Scientist: The binder covers a patch of strands and neighbouring loops on the C-type lectin domain of intimin, an adhesion protein of Escherichia coli.

The target sequence is KTSIFSHPVYLFLREFSLQDSRGGSYSLAENFCSSNGYTLPRADHLNHSRSRGIGSLYSEWGDMGHYTTEAGFQSNMYWSSSPANSSEQYVVSLATGDQSVFEKLGFAYATCYKNL

The starting design, a helical minibinder of 93 residues, is SIIRRKMRKIERALKTVQRLLAEAIKNPKDEKLIRKLERELMSRQMDRNDLKNSVRRAERKGKLSKKDLARYNRLFRAFQKMVRGYDALILAQ

The two are predicted to dock like this:
């Protein structure tokens, strides 16, 4: 009951319309997206590095927690498909844009996109 | 070293909390409580990352400051409390 097909949020030609607002491990996040025919975003899809970039969720929409009701986003950390090393993935706060590194067995939320 | 031993305790406690929350969310009865616990865990994961960076700096200096020791104690106690709470929640579910 943690996943939501939502009102779409668009990032150029990508539609973010599937969220796992319950969260879990990286493999759960990746499997959640792929099993629904969606894709787990890269870190630069969620936010560009340390500066605001064009074409990322955070840079275009800001704190996504403002869209929890409409789009199911949480104001917190999201998994990315961008590996930091063999046991860790980059995560991005959709509340602040900050990037960090979590162990794959850790906990974070997921959003999924499909290409238009 | 003593510093590394403390960090190992933190790492083990975090892994325990992560495992327990994953179990707790399999059959949730209280959605709002679960969301609160999820947010808390993510905040503590960030606190662990911050402490790890501080400890890395402290190892280069050869000592752990009173401030860093306090941060360690607070975080370790937070994890212990979370373990007790998650165990109780799993039993109730």
């Amino acid at each position: 009951k943690t996943s939501i097909f939502s009102h779409p949020v668009y990032l150029f030609l990508r539609e973010f319309s599937l969220q796992d607002s319950r969260g879990g491990s990286y493999s759960l996040a990746e499997n959640f997206c792929s099993s629904n025919g969606y894709t787990l975003p890269r870190a630069d899809h969620l936010n560009h590095s340390r500066s605001r970039g064009i074409g990322s969720l955070y840079s275009e929409w800001g704190d996504m927690g403002h869209y929890t009701t409409e789009a199911g986003f949480q104001s917190n950390m999201y998994w990315s498909s961008s590996p930091a090393n063999s046991s860790e993935q980059y995560v991005v706060s959709l509340a602040t844009g900050d990037q960090s590194v979590f162990e794959k067995l850790g906990f974070a939320y997921a959003t999924c996109y499909k290409n238009l | 070293s003593i510093i590394r031993r403390k960090m190992r305790k933190i790492e083990r406690a975090l892994k325990t909390v992560q495992r327990l929350l994953a179990e707790a969310i399999k059959n949730p009865k209280d959605e709002k409580l679960i969301r609160k616990l999820e947010r808390e865990l993510m905040s503590r994961q960030m606190d662990r990352n911050d402490l790890k960076n501080s400890v890395r700096r402290a190892e280069r200096k050869g000592k752990l400051s009173k401030k860093d020791l306090a941060r360690y104690n607070r975080l370790f106690r937070a994890f212990q409390k979370m373990v007790r709470g998650y165990d109780a929640l799993i039993l109730a579910q």

Colleague: Every structure and binding outcome here is computed, and none is measured. Each round edits the parent sequence, the best design so far, and is compared with it.

Scientist: How would you rate asparagine in place of the binder's Arg35: helps, hurts or neutral?

Colleague: It hurts, by prediction. Arg35, on helix 2, rests against the target's Ser21 and hydrogen bonds to it, backbone included. Asparagine is probably too short to do that, and the variant has no reliable placement on the target.

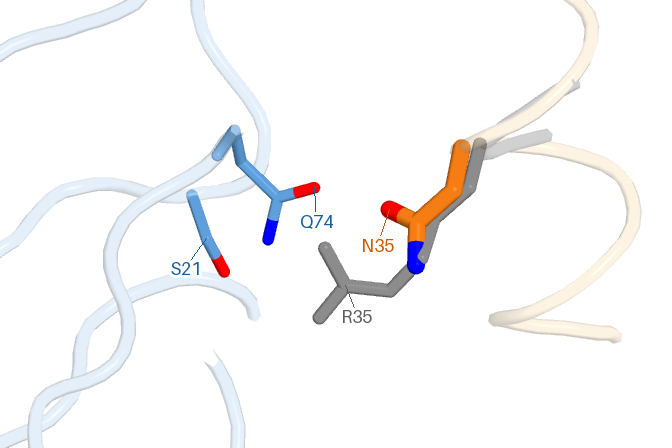
Asparagine (orange) in place of Arg35 (gray), overlaid on the parent's pose, with the target's Ser21 and Gln74 in blue. Here and below, any dashes link polar atoms that lie close in one sampled model; the text goes by what most predictions agree on, which may be fewer bonds.

Scientist: What's the binding verdict on glutamate in place of Ile25?

Colleague: Unfavorable, with weaker predicted binding. Ile25, on helix 1, lies against the target's Arg22 and makes a backbone hydrogen bond to it. Glutamate might seem a natural partner for arginine, but the docking becomes uncertain, so the nonpolar contact may matter more.

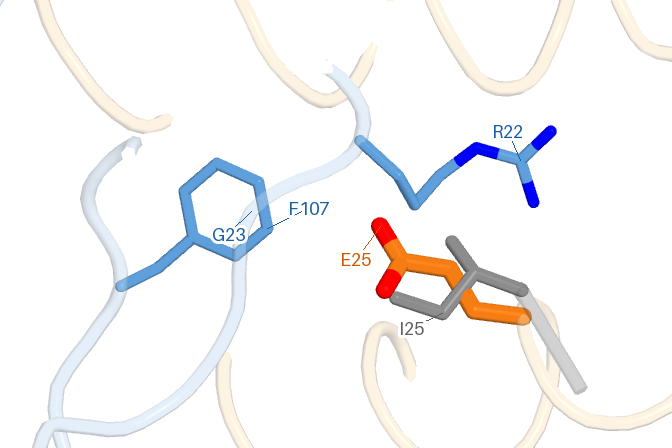
Glutamate in place of Ile25, overlaid on the parent's pose near the target's Arg22, Gly23 and Phe107.

Scientist: With glutamate in place of Lys15, asparagine in place of Glu31 and glutamate in place of Met42, does it bind more tightly?

Colleague: No, less tightly, in the prediction, and no clear pose emerges. Lys15 only grazes the target's Glu103, but Glu31 forms a salt bridge with its Arg22, and Met42 nestles among its Asn76, Met77, Phe107, Ala108 and Tyr109. Burying a charge there could be costly, though the edits can't be separated.

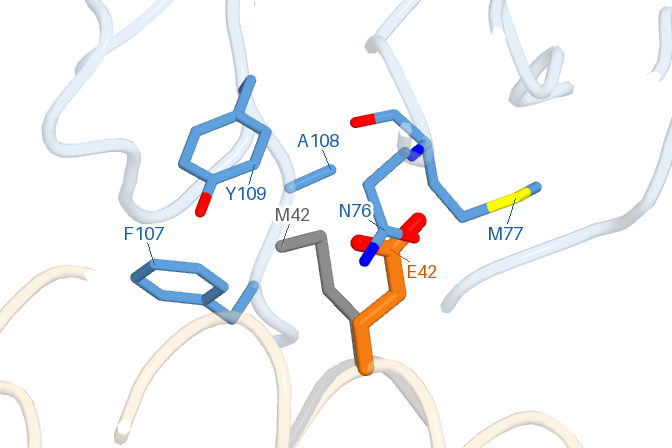
Glutamate in place of Met42, overlaid on the parent's pose beside the target's Met77, Phe107 and Tyr109.

Scientist: How do you rate asparagine in place of Gln18, lysine in place of Arg35 and proline in place of Arg39?

Colleague: Together they are predicted to hurt, leaving the binder's position unresolved. Gln18 and Arg39 only brush the target, while Arg35 bonds to its Ser21. Proline could disrupt helix 2 and lysine could miss those bonds, but neither is tested alone.

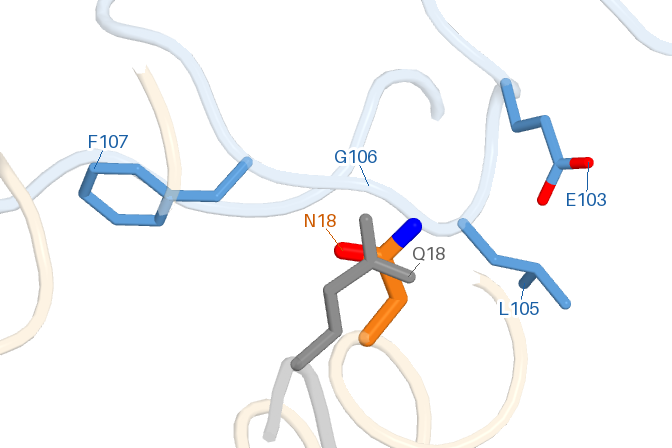
Asparagine in place of Gln18, with the target's Glu103, Leu105, Gly106 and Phe107.

Scientist: What's the verdict on glutamate in place of Gln18, lysine in place of Ile25 and alanine in place of Met42?

Colleague: Unfavorable: weaker modelled binding, without a trustworthy pose. Gln18 has little contact to lose. Lysine would put a positive charge beside the target's Arg22, and alanine would remove most of the side chain touching its Met77, Phe107 and Tyr109. Either could contribute.

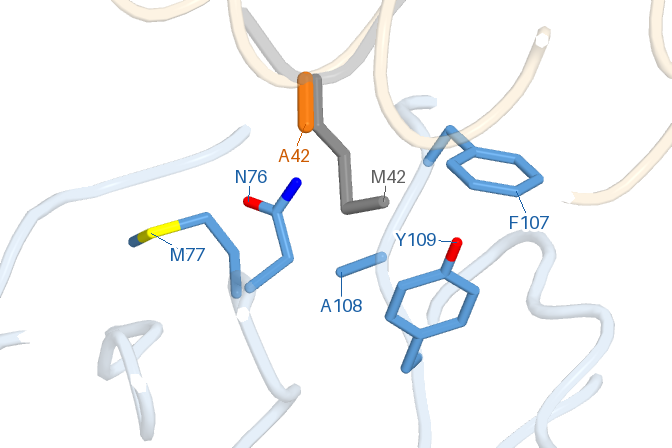
Alanine in place of Met42, overlaid on the parent's pose by the target's Met77, Phe107 and Tyr109.

Scientist: Does glycine in place of Pro28 give tighter binding?

Colleague: No, the predicted binding is looser and the docking unsure. Pro28 sits in a binder loop and scarcely reaches the target's Arg22, so contacts explain little. Perhaps its rigidity steadies the turn between helices 1 and 2.

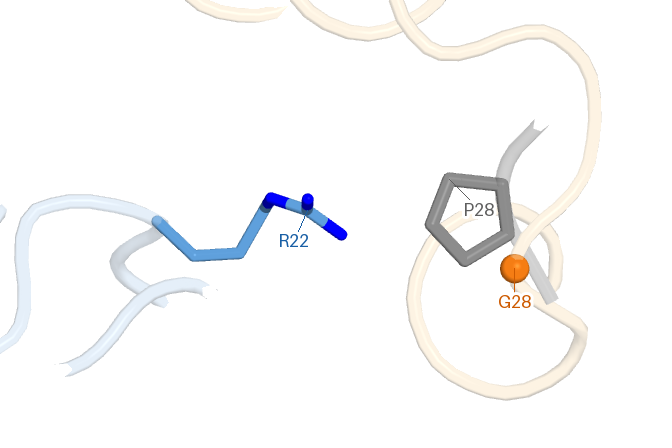
Glycine in place of Pro28, overlaid on the parent's pose near the target's Arg22.

Scientist: Does alanine in place of Glu31 help, hurt or do neither?

Colleague: It is expected to hurt. Alanine cannot form the salt bridge from helix 2 to the target's Arg22, and no dependable pose remains. That charge pair seems to help hold this parent sequence in position.

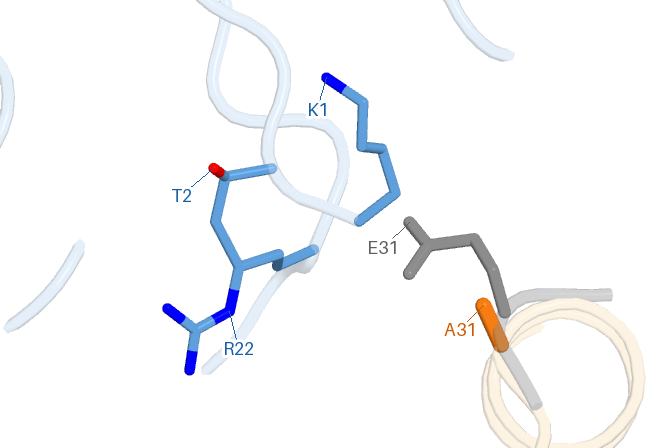
Alanine in place of Glu31, with the target's Lys1, Thr2 and Arg22.

Scientist: And the verdict on phenylalanine in place of Met46?

Colleague: Unfavorable, with weaker computed binding. Met46, on helix 2, fits against the target's Met77, Ser100 and Phe102. The variant finds no convincing pose, possibly because a rigid ring is too bulky there.

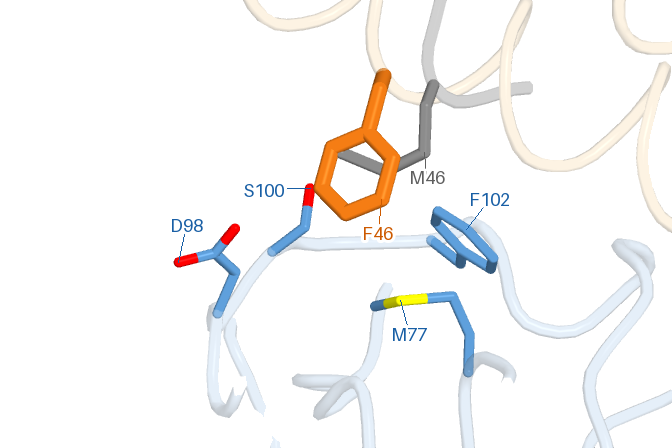
Phenylalanine in place of Met46, with the target's Met77, Asp98, Ser100 and Phe102.

Scientist: Does leucine in place of Met46 bind more tightly than the parent sequence?

Colleague: Yes, far more tightly, by prediction. Leucine keeps the contact with the target's Phe102 and gives up Met77 and Ser100. Fewer contacts don't explain a gain, but a compact, helix-friendly side chain may seat better than methionine or phenylalanine. This becomes the parent sequence.

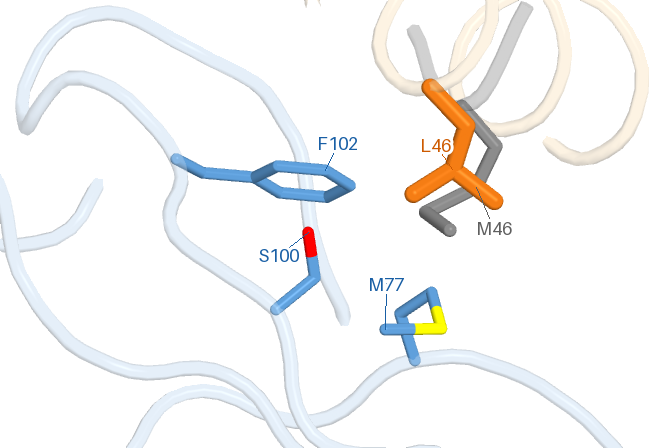
Leucine in place of Met46, with the target's Met77, Ser100 and Phe102.

Scientist: How would you rate methionine in place of the binder's Phe76?

Colleague: It hurts badly in the prediction. Neither residue at this helix 3 position keeps a steady contact with the target, so the interface offers no explanation.

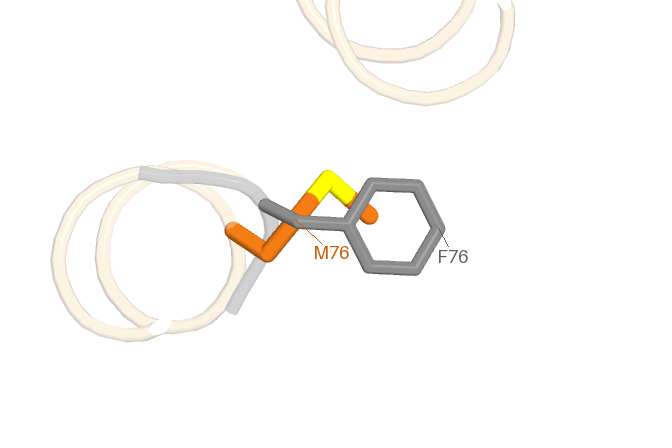
Methionine in place of Phe76, with no target residue close enough to be drawn.

Scientist: What's the verdict on asparagine in place of Gln18, by itself?

Colleague: Favorable, with much stronger predicted binding. Gln18, on helix 1, skims the target's Leu105 and Gly106, whereas asparagine makes no lasting contact and the binder shifts. Its Glu11 moves away from the like-charged target Glu103, and Leu21 and Ile25 lose their packing. On helix 2, Met42 and Asn49 gain the target's Phe102, and Lys52 pairs with its Glu88. The benefit probably lies in that reseating. This edit, earlier part of a losing trio on a different parent sequence, is carried forward.

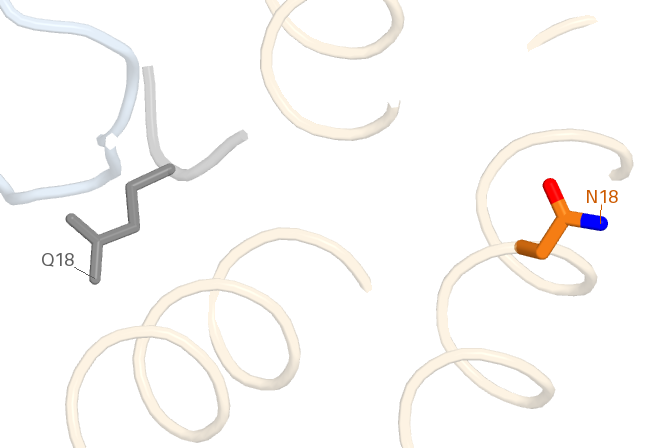
Asparagine in place of Gln18, with the old binder overlaid on the new pose and no target residue close enough to be drawn.

Scientist: Is binding tighter with isoleucine in place of Arg39, tyrosine in place of Val83 and methionine in place of Asp87?

Colleague: No, it is modelled as far looser, with no settled pose. Arg39 is marginal, but on helix 3 Val83 sits against the target's Ser25, Gly106 and Phe107, while Asp87 hydrogen bonds to Ser25 and touches Leu28. Tyrosine may crowd its site and methionine cannot replace those bonds, though the blame can't be divided.

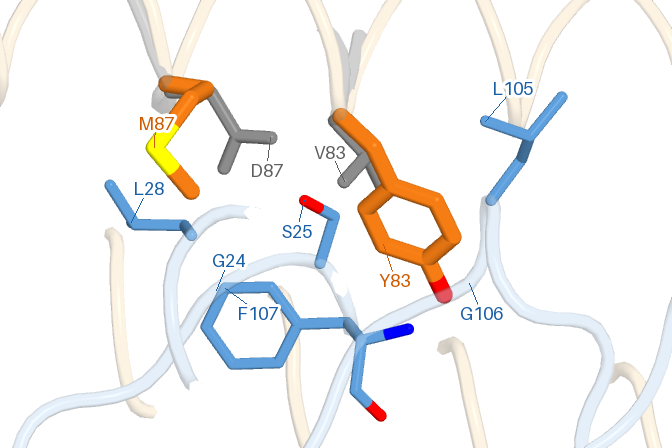
Tyrosine in place of Val83 and methionine in place of Asp87, overlaid on the parent's pose near the target's Ser25, Leu28 and Phe107.

Scientist: How do you rate isoleucine in place of Glu38, aspartate in place of Ser54 and methionine in place of Phe76?

Colleague: The set helps, by prediction, and becomes the parent sequence. Ile38 loses glutamate's salt bridge to the target's Arg22 but still lies against Arg22 and Phe107, and adds Tyr109, a plausible fit of nonpolar side chain to aromatic rings. Position 54 has no steady contact either way, and position 76 loses its touch on the target's Glu103.

Elsewhere, the binder's Arg48 and Tyr86 gain hydrogen bonds to the target's backbone and Val83 reaches its Leu105, while Glu31 loses its salt bridge and Arg35 its bond to Ser21's backbone. No single edit can take the credit, and Met76 alone did badly on an earlier parent sequence.

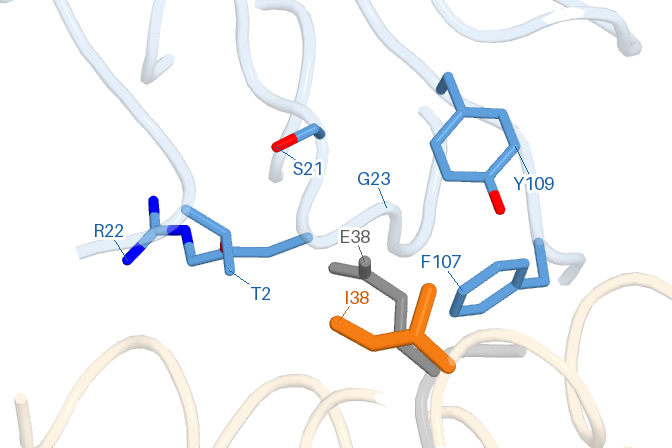
Isoleucine in place of Glu38, with the target's Arg22, Phe107 and Tyr109.

Scientist: What's the binding verdict on isoleucine in place of Gln45?

Colleague: Strongly unfavorable, with much weaker expected binding. Gln45, on helix 2, lies along the target's Phe102, Gly106 and Phe107 and hydrogen bonds to Phe107's backbone. Isoleucine loses that bond and Phe102, and the binder's Ile38 and Met42 shed contacts too. New polar contacts from Lys52 and Tyr86 don't compensate, suggesting that the amide anchors the helix.

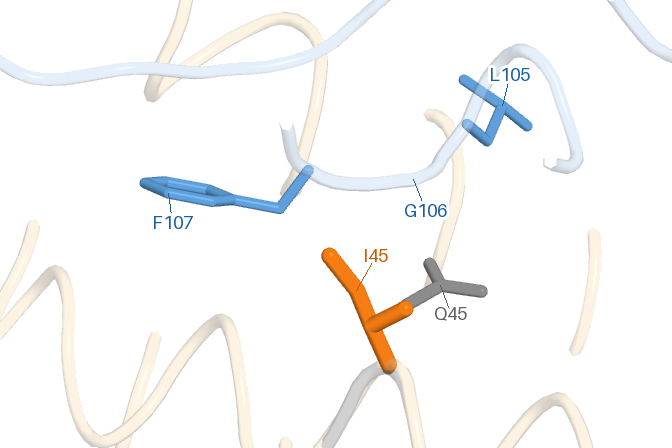
Isoleucine in place of Gln45, with the old binder overlaid on the new pose by the target's Leu105, Gly106 and Phe107.

Scientist: Does asparagine in place of Arg56 tighten binding?

Colleague: No, it is predicted to bind about as tightly, so the parent sequence stays. The salt bridge from Arg56 to the target's Glu88 disappears, perhaps at little cost because the binder's Lys52 also pairs with that glutamate.

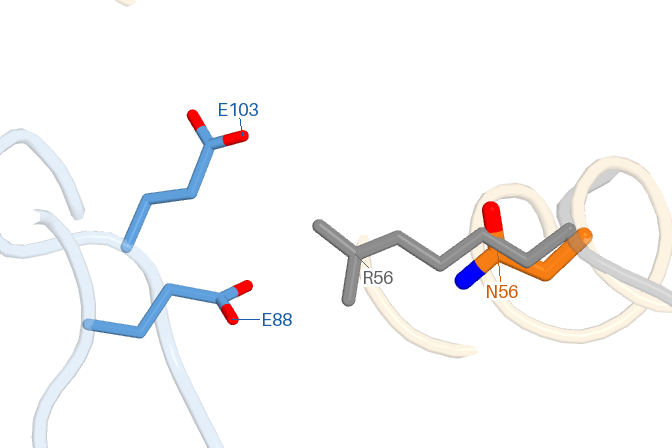
Asparagine in place of Arg56, with the target's Glu88 and Glu103.

Scientist: How would you rate alanine in place of Leu41?

Colleague: Neutral in the prediction, and it isn't kept. Alanine still touches the target's Phe107 from helix 2, while the binder's Arg48 and Tyr86 pick up packing on the target's Glu103 and Arg22. Leucine's bulk appears dispensable.

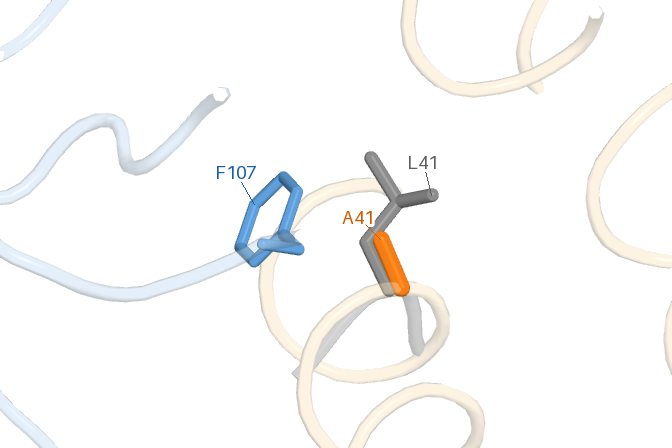
Alanine in place of Leu41, with the target's Phe107.

Scientist: And the verdict on leucine in place of Arg48?

Colleague: Unfavorable, with far weaker computed binding. Arg48, on helix 2, forms a salt bridge with the target's Glu103 and a hydrogen bond to its Leu105 backbone. Leucine can make neither, and the binder slides, bringing its Glu11 near Glu103 again and costing Ile38, Asn49 and Lys52 contacts. The arginine seems to fix the orientation.

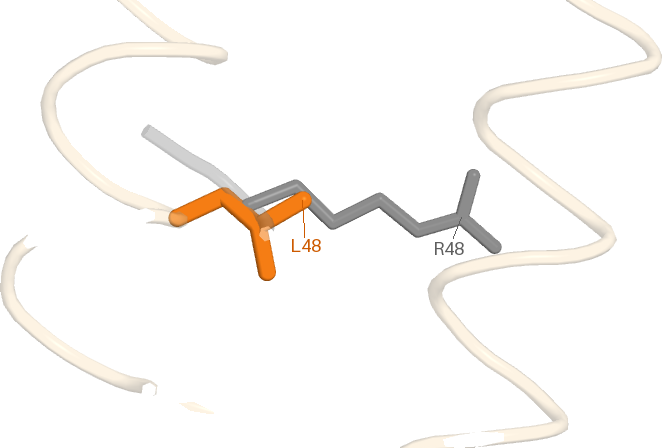
Leucine in place of Arg48, with the old binder overlaid on the new pose and no target residue close enough to be drawn.

Scientist: With glutamate in place of Ile38, alanine in place of Met42 and arginine in place of Met76, is binding tighter?

Colleague: No, the prediction is much looser binding and no credible pose. Ile38 and Met42 both cover the target's Phe107 and Tyr109, while Met76 has no steady contact. Stripping nonpolar cover from those rings is a likely cause, though the round doesn't isolate it.

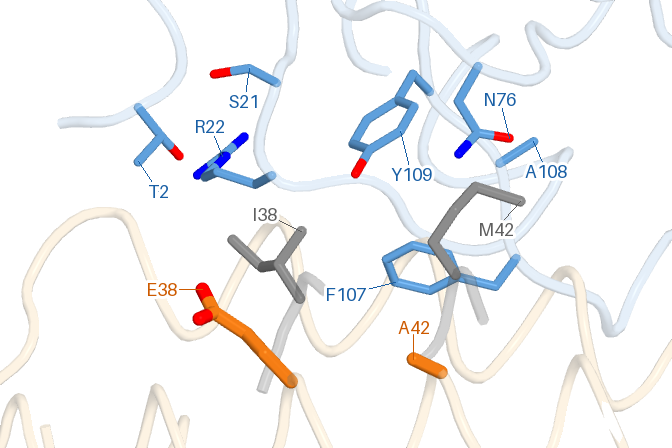
Glutamate in place of Ile38 and alanine in place of Met42, overlaid on the parent's pose near the target's Arg22, Phe107 and Tyr109.

Scientist: How do you rate arginine in place of Glu31?

Colleague: Neutral, by prediction, so the parent sequence stands. Glu31 now only grazes the target's Lys1, arginine holds no contact, and the binder's Val83 slips off the target's Leu105. Position 31 probably mattered earlier through a salt bridge that this parent sequence no longer uses.

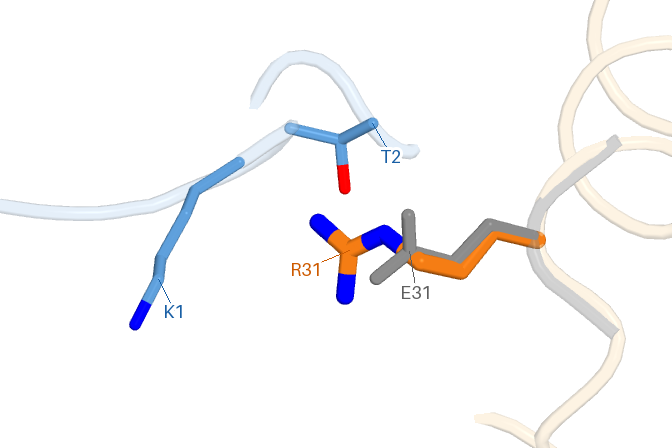
Arginine in place of Glu31, with the target's Lys1 and Thr2.

Scientist: Which design comes out best overall?

Colleague: The one carrying Asn18, Ile38, Leu46, Asp54 and Met76. It is predicted to bind far better than the start, through a confidently modelled interface on helices 2 and 3.

Its sequence is SIIRRKMRKIERALKTVNRLLAEAIKNPKDEKLIRKLIRELMSRQLDRNDLKNDVRRAERKGKLSKKDLARYNRLMRAFQKMVRGYDALILAQ

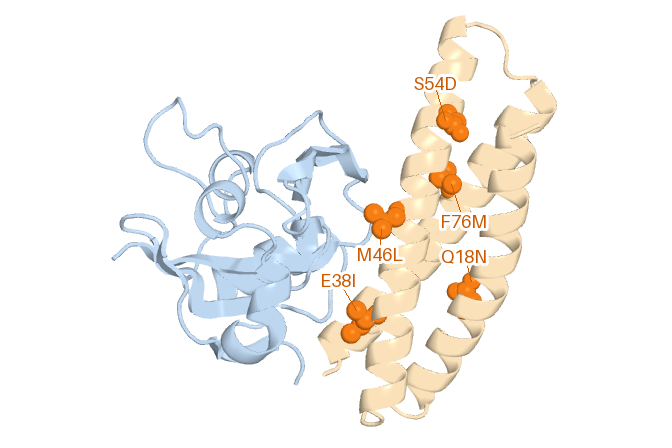
The final complex, with the target pale blue, the binder pale orange and the side chains that differ from the start as orange spheres.

Scientist: So what does this target want from a binder?

Colleague: The predictions favor nonpolar side chains at binder positions 38 and 42, over the target's Phe107 and Tyr109, although both were edited only in combinations. Single edits give firmer support for Gln45, bonding to the target's Phe107 backbone, for Arg48, pairing with its Glu103, and for leucine at 46 and asparagine at 18, which may act by seating the binder.

The binder's Asn49 and Lys52 add polar links to the target's Ser100 and Glu88. On helix 3, a small Val83 and a hydrogen-bonding Asp87 meet the target's Ser25, with Tyr86, Ile90 and Leu91 covering the stretch from its Arg22 to Leu28. Binder positions 31, 41 and 56 look tolerant in the final pose.

The predictions argue against nonpolar replacements at 45 or 48 and an aromatic ring at 46, and, less surely, against shrinking or charging Met42 or putting proline within helix 2.